# Refining an antibody Fv against a bacterial AHH domain-containing protein

The target is a bacterial AHH domain-containing protein, of which this sequence may be one domain. The site is mostly helical, with short adjoining loops, and mixes polar and hydrophobic side chains.

Target sequence: MGIKSGSKAGIKSGTTTKPNQVHHYATNKSKTYTPQLEEIANRYGLDLDDAWNKDLLPHQGRHPNAYHEYVLDSMKQFDNIAQGDKDIFLKLFDNLKNNVKSNPDMLYKDYWK

Starting Fv, heavy and light chains: VH: EVHLVESGGALVKPGGSLKLSCAASGFTFSEYPMSWVRQTPDKRLEWVATINWNGGSTYYPDSVKGQFTISRDNAKNTLYLQMSSLKSEDTAMYYCSISKKGGLKYWGQGTSVTVSS VL: DVLMTQTPLSLPVSLGDQASISCKSSQSLDQFFGLTLLEWYLQKPGQSPKLLVYKVSNRASGVPDRFSGSGSGTDFTLKISRVEAEDLGTYYCFQVGINDRAFGGGTKLEIK

Computed backbone of the complex, before any changes:
Amino acid sequence: MGIKSGSKAGIKSGTTTKPNQVHHYATNKSKTYTPQLEEIANRYGLDLDDAWNKDLLPHQGRHPNAYHEYVLDSMKQFDNIAQGDKDIFLKLFDNLKNNVKSNPDMLYKDYWK
Amino acid sequence: EVHLVESGGALVKPGGSLKLSCAASGFTFSEYPMSWVRQTPDKRLEWVATINWNGGSTYYPDSVKGQFTISRDNAKNTLYLQMSSLKSEDTAMYYCSISKKGGLKYWGQGTSVTVSS
Amino acid sequence: DVLMTQTPLSLPVSLGDQASISCKSSQSLDQFFGLTLLEWYLQKPGQSPKLLVYKVSNRASGVPDRFSGSGSGTDFTLKISRVEAEDLGTYYCFQVGINDRAFGGGTKLEIK
Repeated sequence: MGIKSGSKAGIKSGTTTKPNQVHHYATNKSKTYTPQLEEIANRYGLDLDDAWNKDLLPHQGRHPNAYHEYVLDSMKQFDNIAQGDKDIFLKLFDNLKNNVKSNPDMLYKDYWK
Repeated sequence: EVHLVESGGALVKPGGSLKLSCAASGFTFSEYPMSWVRQTPDKRLEWVATINWNGGSTYYPDSVKGQFTISRDNAKNTLYLQMSSLKSEDTAMYYCSISKKGGLKYWGQGTSVTVSS
Repeated sequence: DVLMTQTPLSLPVSLGDQASISCKSSQSLDQFFGLTLLEWYLQKPGQSPKLLVYKVSNRASGVPDRFSGSGSGTDFTLKISRVEAEDLGTYYCFQVGINDRAFGGGTKLEIK
């Protein structure tokens, strides 16, 4: 849909009305996904509430299951590659974070349709 | 200073079993994955096992899956490799190693396993 | 399974020469977002292997800048700009993939 909705510049700059909120890339608030994400993170001694998994981002609202499945599938691949090597796992996860930051529409349903 | 010392290598007959040890010091052992890599007499290197920081996940190539078992005792700073049903192809120098910053950064000096009639 | 082929098997040099060692994989080593886990190790006579390069081109701590790694996809190279006596030994590449980890067969760097 339109390049700009009225006076909002948040689509391009993030300096407008969307608040910066802490985003857990691997969700800590899902009965479905959080146990599976925690199981993988625990293999590396990582806690989903720690800084590696969080950034302040301009966003609001719940995120779609397709986004959470993208993160879970990605973390499964990272585990297969890293095989317990925390530095490799975190490097791969940083790439996921950069992908999300570069494509913030991934946090919303329309991206996945 | 990181220090890894393998032990337990021996001459063993085919079909036998052997347990290797790797004593670790100079770093927080319980924070890192550990691996075993072997070097056969023709000087080829093969990865044979990896274990995560707390021992909860283990990884093997198909060639040794079901034959080798990697384990660790974090209270003793010791890594183990249990080998069973040994074959002549398992003859090698066995090294333990730490994965750090994306590589097998530190290696021990190795322990020699010979499987021969 | 990914096969790693190193060439040459033996590389005779004079001290001060440039040396170049090739490692080719049977499948592309490109991974998530272009991350490629390709490493180089040196084993000097009587010693265990030592990490030289990780993630294709990153030198490990304490490795001189005369060593450089490069490549992508299936083709990777380790170059030594001026060979010194301490560089002699056998070089191995190593790939880390989703379901596979494999060393190349080795390249022996030795004096002519």

Numbering runs sequentially along each chain. Antibody residues are labelled heavy or light, and all others belong to the target. Each trial is compared with the parent sequence, the best design so far. All structures and outcomes are computed predictions, untested by experiment.

## Trial 1: heavy Trp53Val and Gly102Trp

With heavy Trp53Val and Gly102Trp, predicted binding stays about flat. Heavy position 53, in CDR-H2, loses its hydrogen bond to the Arg43 backbone, while heavy Trp102, in CDR-H3, packs against Ile88 and Lys91. Loss and gain may cancel, and the parent stays.

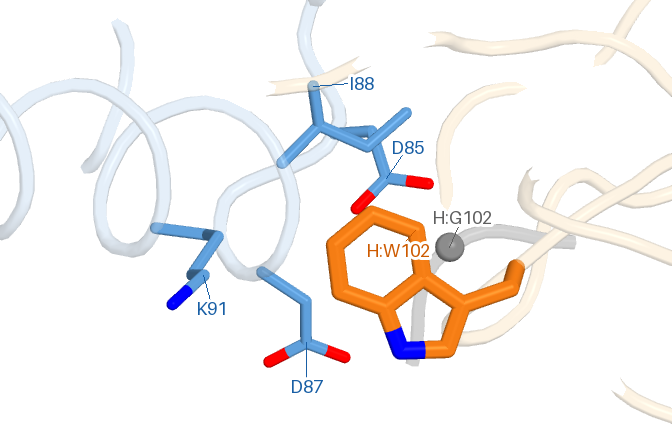
Heavy Gly102Trp near Asp85, Ile88 and Lys91, with the old side chain gray, the new one orange and target residues blue. Throughout, dashed lines are the polar contacts of just the one model drawn; the description keeps to bonds found in a majority of the models.

## Trial 2: heavy Tyr59Phe and light Gly97Ala

The heavy Tyr59Phe, light Gly97Ala variant loses predicted affinity. It has no reliable pose. Heavy Tyr59, in CDR-H2, hydrogen-bonds to Asp79 in the parent, and phenylalanine lacks the hydroxyl for this. The methyl added to CDR-L3 near Asn80 and Ile81 could also contribute.

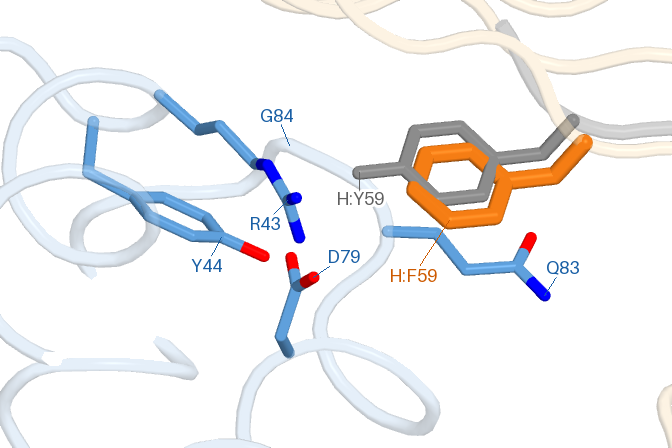
Heavy Tyr59Phe near Asp79 and Gln83.

## Trial 3: heavy Tyr59Asn and light Phe32Ser

Our model estimates that heavy Tyr59Asn with light Phe32Ser greatly diminishes binding. The placement becomes uncertain. Asparagine is probably too short to replace tyrosine against Asp79 and Gln83, and serine removes a CDR-L1 ring that grazed Leu92 and Asn95.

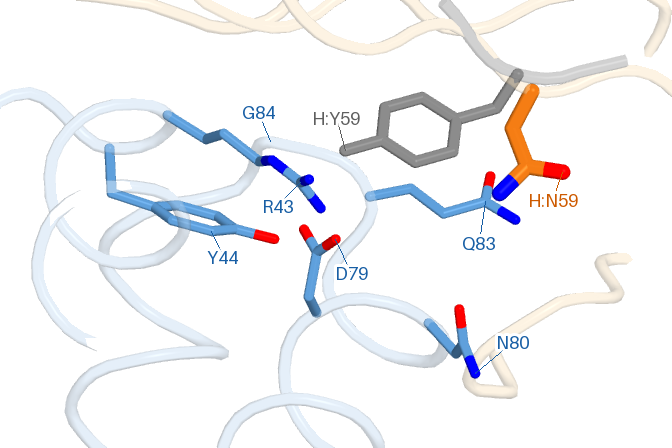
Heavy Tyr59Asn overlaid on the parent's pose, near Asp79 and Gln83.

## Trial 4: light Gln31Glu and Ile98Val

If light Gln31Glu and Ile98Val are applied, binding is predicted to go up. Light position 31 has no stable contact either way. In CDR-L3, light Val98 keeps isoleucine's contact with Ile81 and adds Gln77, so the smaller side chain may sit better against the helix. The pair becomes the parent sequence.

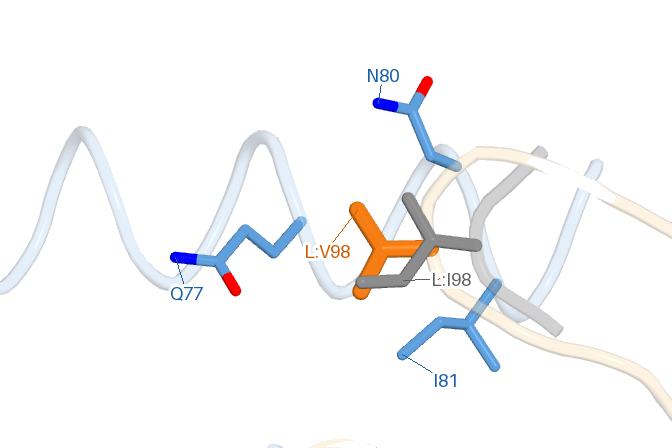
Light Ile98Val beside Gln77, Asn80 and Ile81.

## Trial 5: heavy Ser99Asn and Gly102Ile

The heavy Ser99Asn, Gly102Ile variant loses much of its predicted affinity. No dependable pose emerges. Both CDR-H3 positions lie by Asp85, to which heavy Gly102 now hydrogen-bonds through its backbone. Branched isoleucine may disturb that geometry.

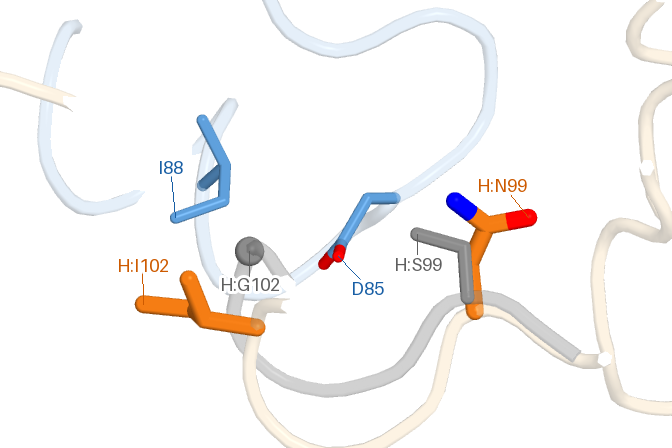
Heavy Gly102Ile and Ser99Asn overlaid on the parent's pose, near Asp85 and Ile88.

## Trial 6: heavy Thr50Val and light Phe33Ile

Our model estimates that heavy Thr50Val with light Phe33Ile sharply reduces binding. It cannot place this variant with confidence. Valine lacks the hydroxyl that heavy Thr50, in CDR-H2, offers Gln83, and isoleucine replaces a CDR-L1 ring resting on Phe78. Either loss could matter.

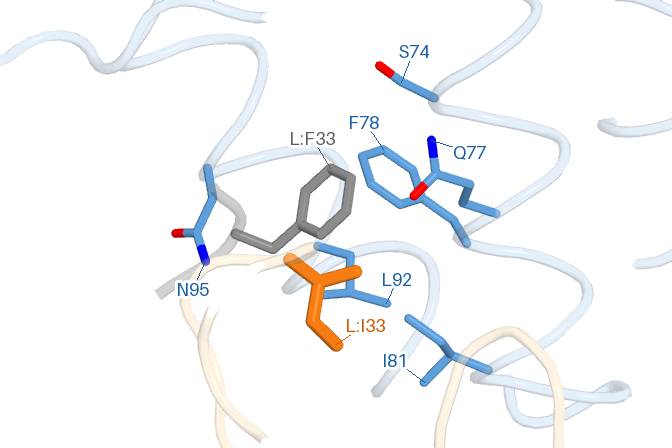
Light Phe33Ile overlaid on the parent's pose, near Phe78, Leu92 and Asn95.

## Trial 7: heavy Pro33Arg and Tyr59Leu

With heavy Pro33Arg and Tyr59Leu, predicted binding goes down. In CDR-H1, arginine trades proline's contact with Gly84 for packing on Gln83 and a hydrogen bond to the Ala82 backbone. Heavy Leu59 loses the Asp79 bond, and heavy Asn52 its bond to the Arg43 backbone. The gains apparently do not cover the losses.

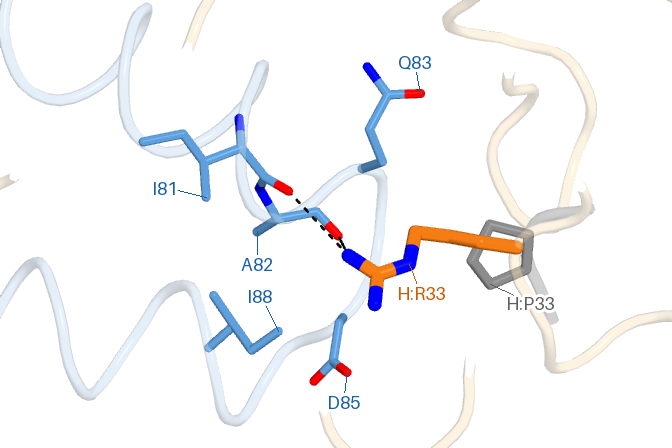
Heavy Pro33Arg near Ala82 and Gln83, with the parent overlaid on the new pose.

## Trial 8: heavy Thr50Ala and Gly102Asn

The heavy Thr50Ala, Gly102Asn variant suffers a large loss of predicted affinity. Its pose is unresolved. Alanine cannot hydrogen-bond to Gln83 through its side chain, and asparagine may unsettle the backbone approach to Asp85.

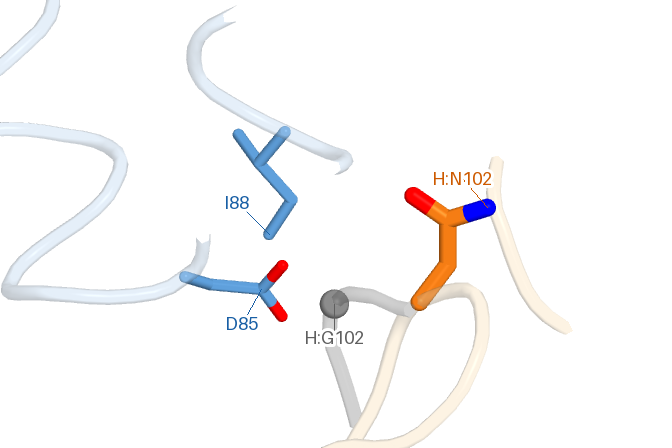
Heavy Gly102Asn near Asp85 and Ile88.

## Trial 9: heavy Pro33Leu and light Phe33Ile

Our model estimates that heavy Pro33Leu with light Phe33Ile weakens binding severely. The pose shifts: heavy Leu33 meets Asp79 and Asn80 instead of Gly84, and light Ile33 meets Leu92 instead of Phe78. Heavy Trp47 and Thr50 stop packing against Gln83, which suggests that the original side chains help hold the Fv in register.

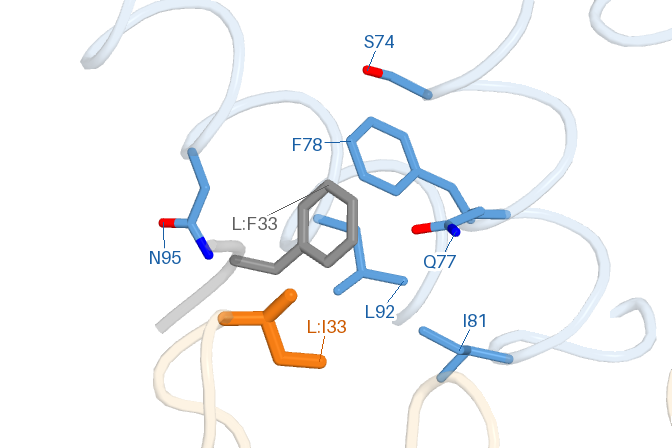
Light Phe33Ile near Phe78, Leu92 and Asn95.

## Trial 10: heavy Trp53Tyr and light Leu37Met

If heavy Trp53Tyr and light Leu37Met are applied, binding is expected to rise. Heavy Tyr53 exchanges the hydrogen bond to the Arg43 backbone for packing across Arg43, Tyr44 and Gly45, perhaps because a smaller ring fits this helix end better. Light Met37, in CDR-L1, touches Ile88 as leucine did. Both mutations are carried forward.

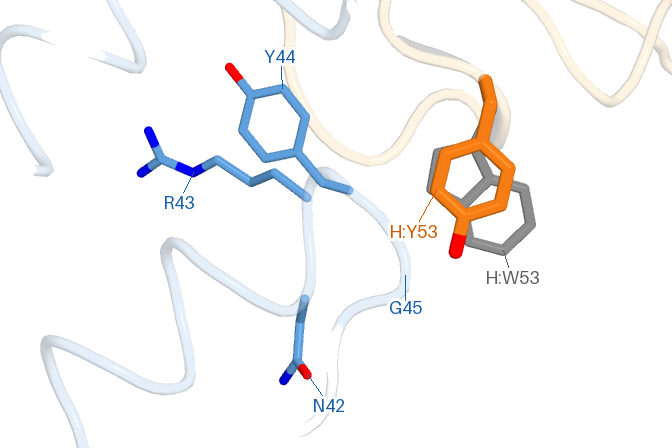
Heavy Trp53Tyr beside Arg43, Tyr44 and Gly45.

## Trial 11: heavy Ser99Ala and light Val98Tyr

The heavy Ser99Ala, light Val98Tyr variant has far lower predicted affinity. Heavy position 99 still only brushes Asp85. Light Tyr98 loses valine's packing on Gln77 and Ile81 and its backbone bond to Asn80, while light Phe32 leaves Phe78. The tyrosine is probably too bulky here.

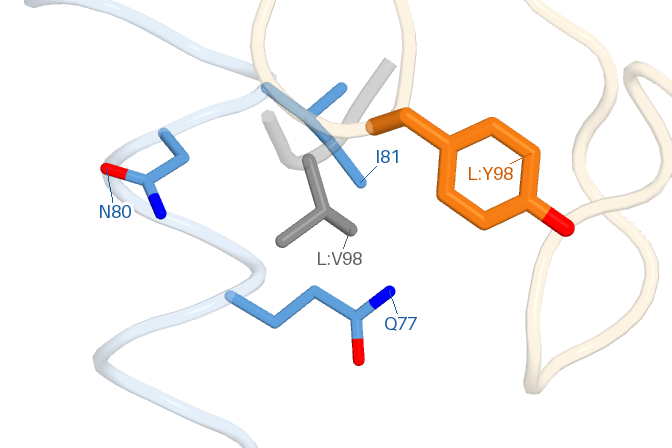
Light Val98Tyr near Gln77, Asn80 and Ile81.

## Trial 12: heavy Tyr53Trp and Gly102Leu

Our model estimates that heavy Tyr53Trp with Gly102Leu greatly lowers binding. Tryptophan recovers its bond to the Arg43 backbone but gives up tyrosine's broader packing. Heavy Leu102 loses the Asp85 bond and, unlike the tryptophan tried there earlier, finds no replacement contact.

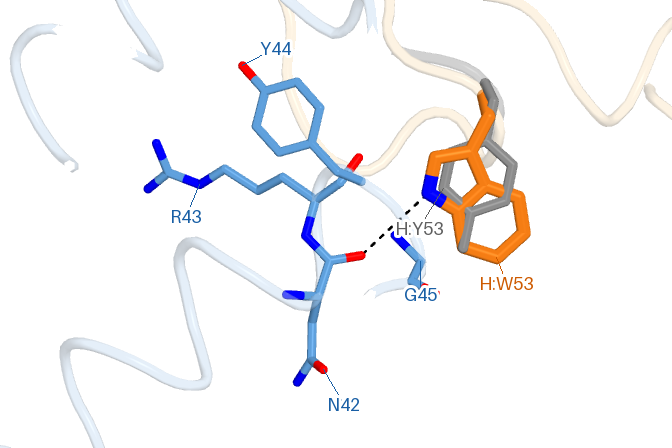
Heavy Tyr53Trp beside Arg43, Tyr44 and Gly45.

## Trial 13: heavy Tyr59Leu and light Phe32Trp

With heavy Tyr59Leu and light Phe32Trp, predicted binding falls steeply. No trustworthy pose remains. Leucine again removes the hydroxyl that serves Asp79, and tryptophan may crowd the spot where light Phe32 now lies against Gln77, Phe78 and Ile81.

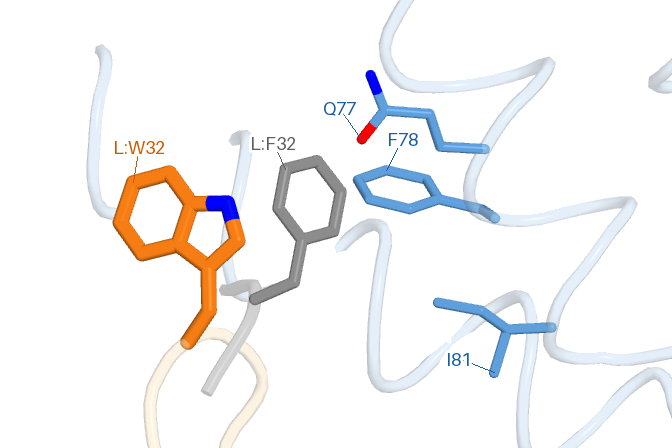
Light Phe32Trp near Gln77, Phe78 and Ile81.

## Trial 14: heavy Ser57His and Ser99Lys

The heavy Ser57His, Ser99Lys variant gains predicted affinity. In CDR-H2, heavy His57 keeps serine's packing on Arg43 and adds a hydrogen bond to it. Heavy Lys99 reaches Gln83, where serine only skimmed Asp85, and light Arg101 gains a bond to the Asn80 backbone. Longer reach may help at either position, and the pair becomes the parent sequence.

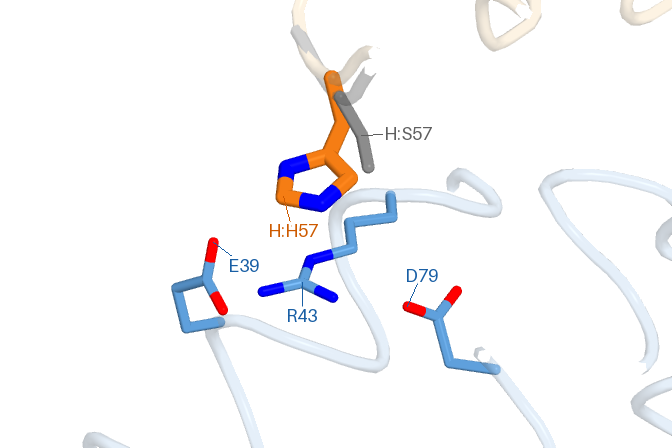
Heavy Ser57His near Glu39, Arg43 and Asp79.

## Trial 15: heavy Lys100Glu and light Met37Leu

Our model estimates that heavy Lys100Glu with light Met37Leu leaves binding about unchanged. Heavy position 100 is marginal to Asp85 with either charge, and light Leu37 still meets Ile88, although light Val98 loses its bond to Asn80. This hints that heavy Tyr53 supplied most of the gain in trial 10. The parent is retained.

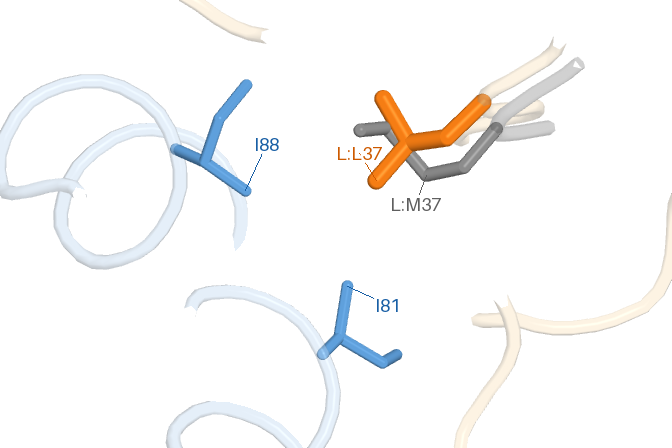
Light Met37Leu near Ile81 and Ile88.

## Trial 16: heavy Tyr59Pro and light Phe33Tyr

If heavy Tyr59Pro and light Phe33Tyr are applied, binding is predicted to drop sharply. The pose is again uncertain. Proline removes the ring and hydroxyl facing Asp79 and Gln83. Light Phe33 by now nestles among Tyr70, Ser74, Phe78, Asn95 and Leu96, where an added hydroxyl may be hard to bury.

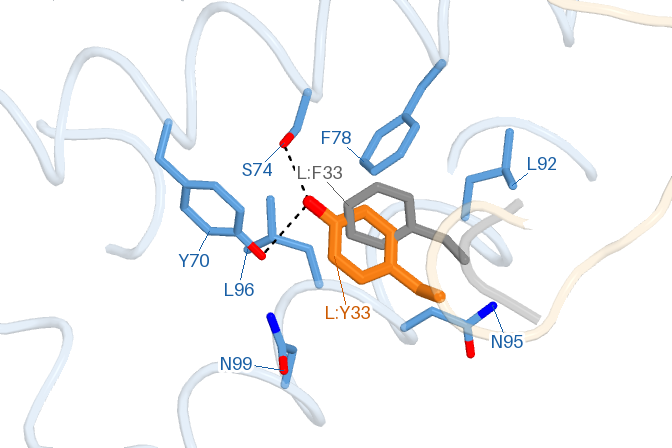
Light Phe33Tyr among Tyr70, Ser74, Phe78, Asn95 and Leu96.

## Trial 17: light Leu35Tyr and Arg101Asp

The light Leu35Tyr, Arg101Asp variant loses a great deal of predicted affinity. In CDR-L1, light Tyr35 keeps Lys91 and Leu92 but loses Ile88. In CDR-L3, light Arg101 hydrogen-bonded to Gln83 and the backbones of Asn80 and Ile81. Short, acidic aspartate cannot donate such bonds, which plausibly explains much of the loss.

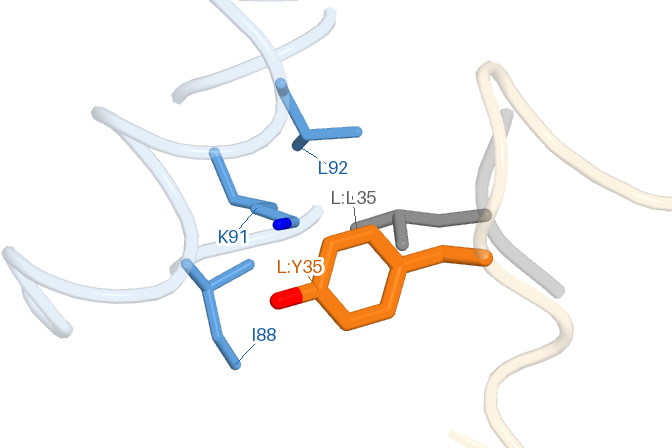
Light Leu35Tyr near Ile88, Lys91 and Leu92.

## The final design

The best design comes from trial 14 and carries heavy Trp53Tyr, Ser57His and Ser99Lys with light Gln31Glu, Leu37Met and Ile98Val. It is predicted to bind far better than the start, with a confidently modelled interface.

Final sequence: VH: EVHLVESGGALVKPGGSLKLSCAASGFTFSEYPMSWVRQTPDKRLEWVATINYNGGHTYYPDSVKGQFTISRDNAKNTLYLQMSSLKSEDTAMYYCSIKKKGGLKYWGQGTSVTVSS VL: DVLMTQTPLSLPVSLGDQASISCKSSQSLDEFFGLTMLEWYLQKPGQSPKLLVYKVSNRASGVPDRFSGSGSGTDFTLKISRVEAEDLGTYYCFQVGVNDRAFGGGTKLEIK

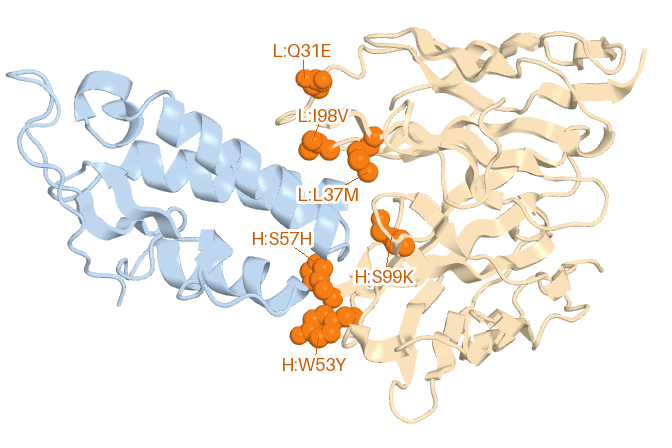
The final complex, with the target pale blue, the Fv pale orange and the changed side chains as orange spheres.

## What this target wants

Because mutations came in pairs, preferences at single positions are inferences. Around Asp79 to Asp85, the predictions favor well-placed hydrogen bonding: hydroxyls from heavy Thr50 and Tyr59, a long donor at light Arg101, and the backbone of heavy Gly102. Heavy Trp47 and Lys99 pack against Gln83, and heavy Pro33 against Gly84. Around Arg43, they favor heavy Asn52, Tyr53 and His57.

On the helical face containing Phe78, Ile81, Ile88 and Leu92, they favor hydrophobic side chains of matching size: phenylalanine at light 32 and 33, leucine at light 35, leucine or methionine at light 37, and valine at light 96 and 98.

The predictions argue against replacing heavy Tyr59, Thr50 or Pro33, or light Phe33, since every variant that did so fared worse. They also discourage a large ring at light 98, an acid at light 101, and most substitutions tried at heavy Gly102, where only tryptophan appeared in a variant that held level.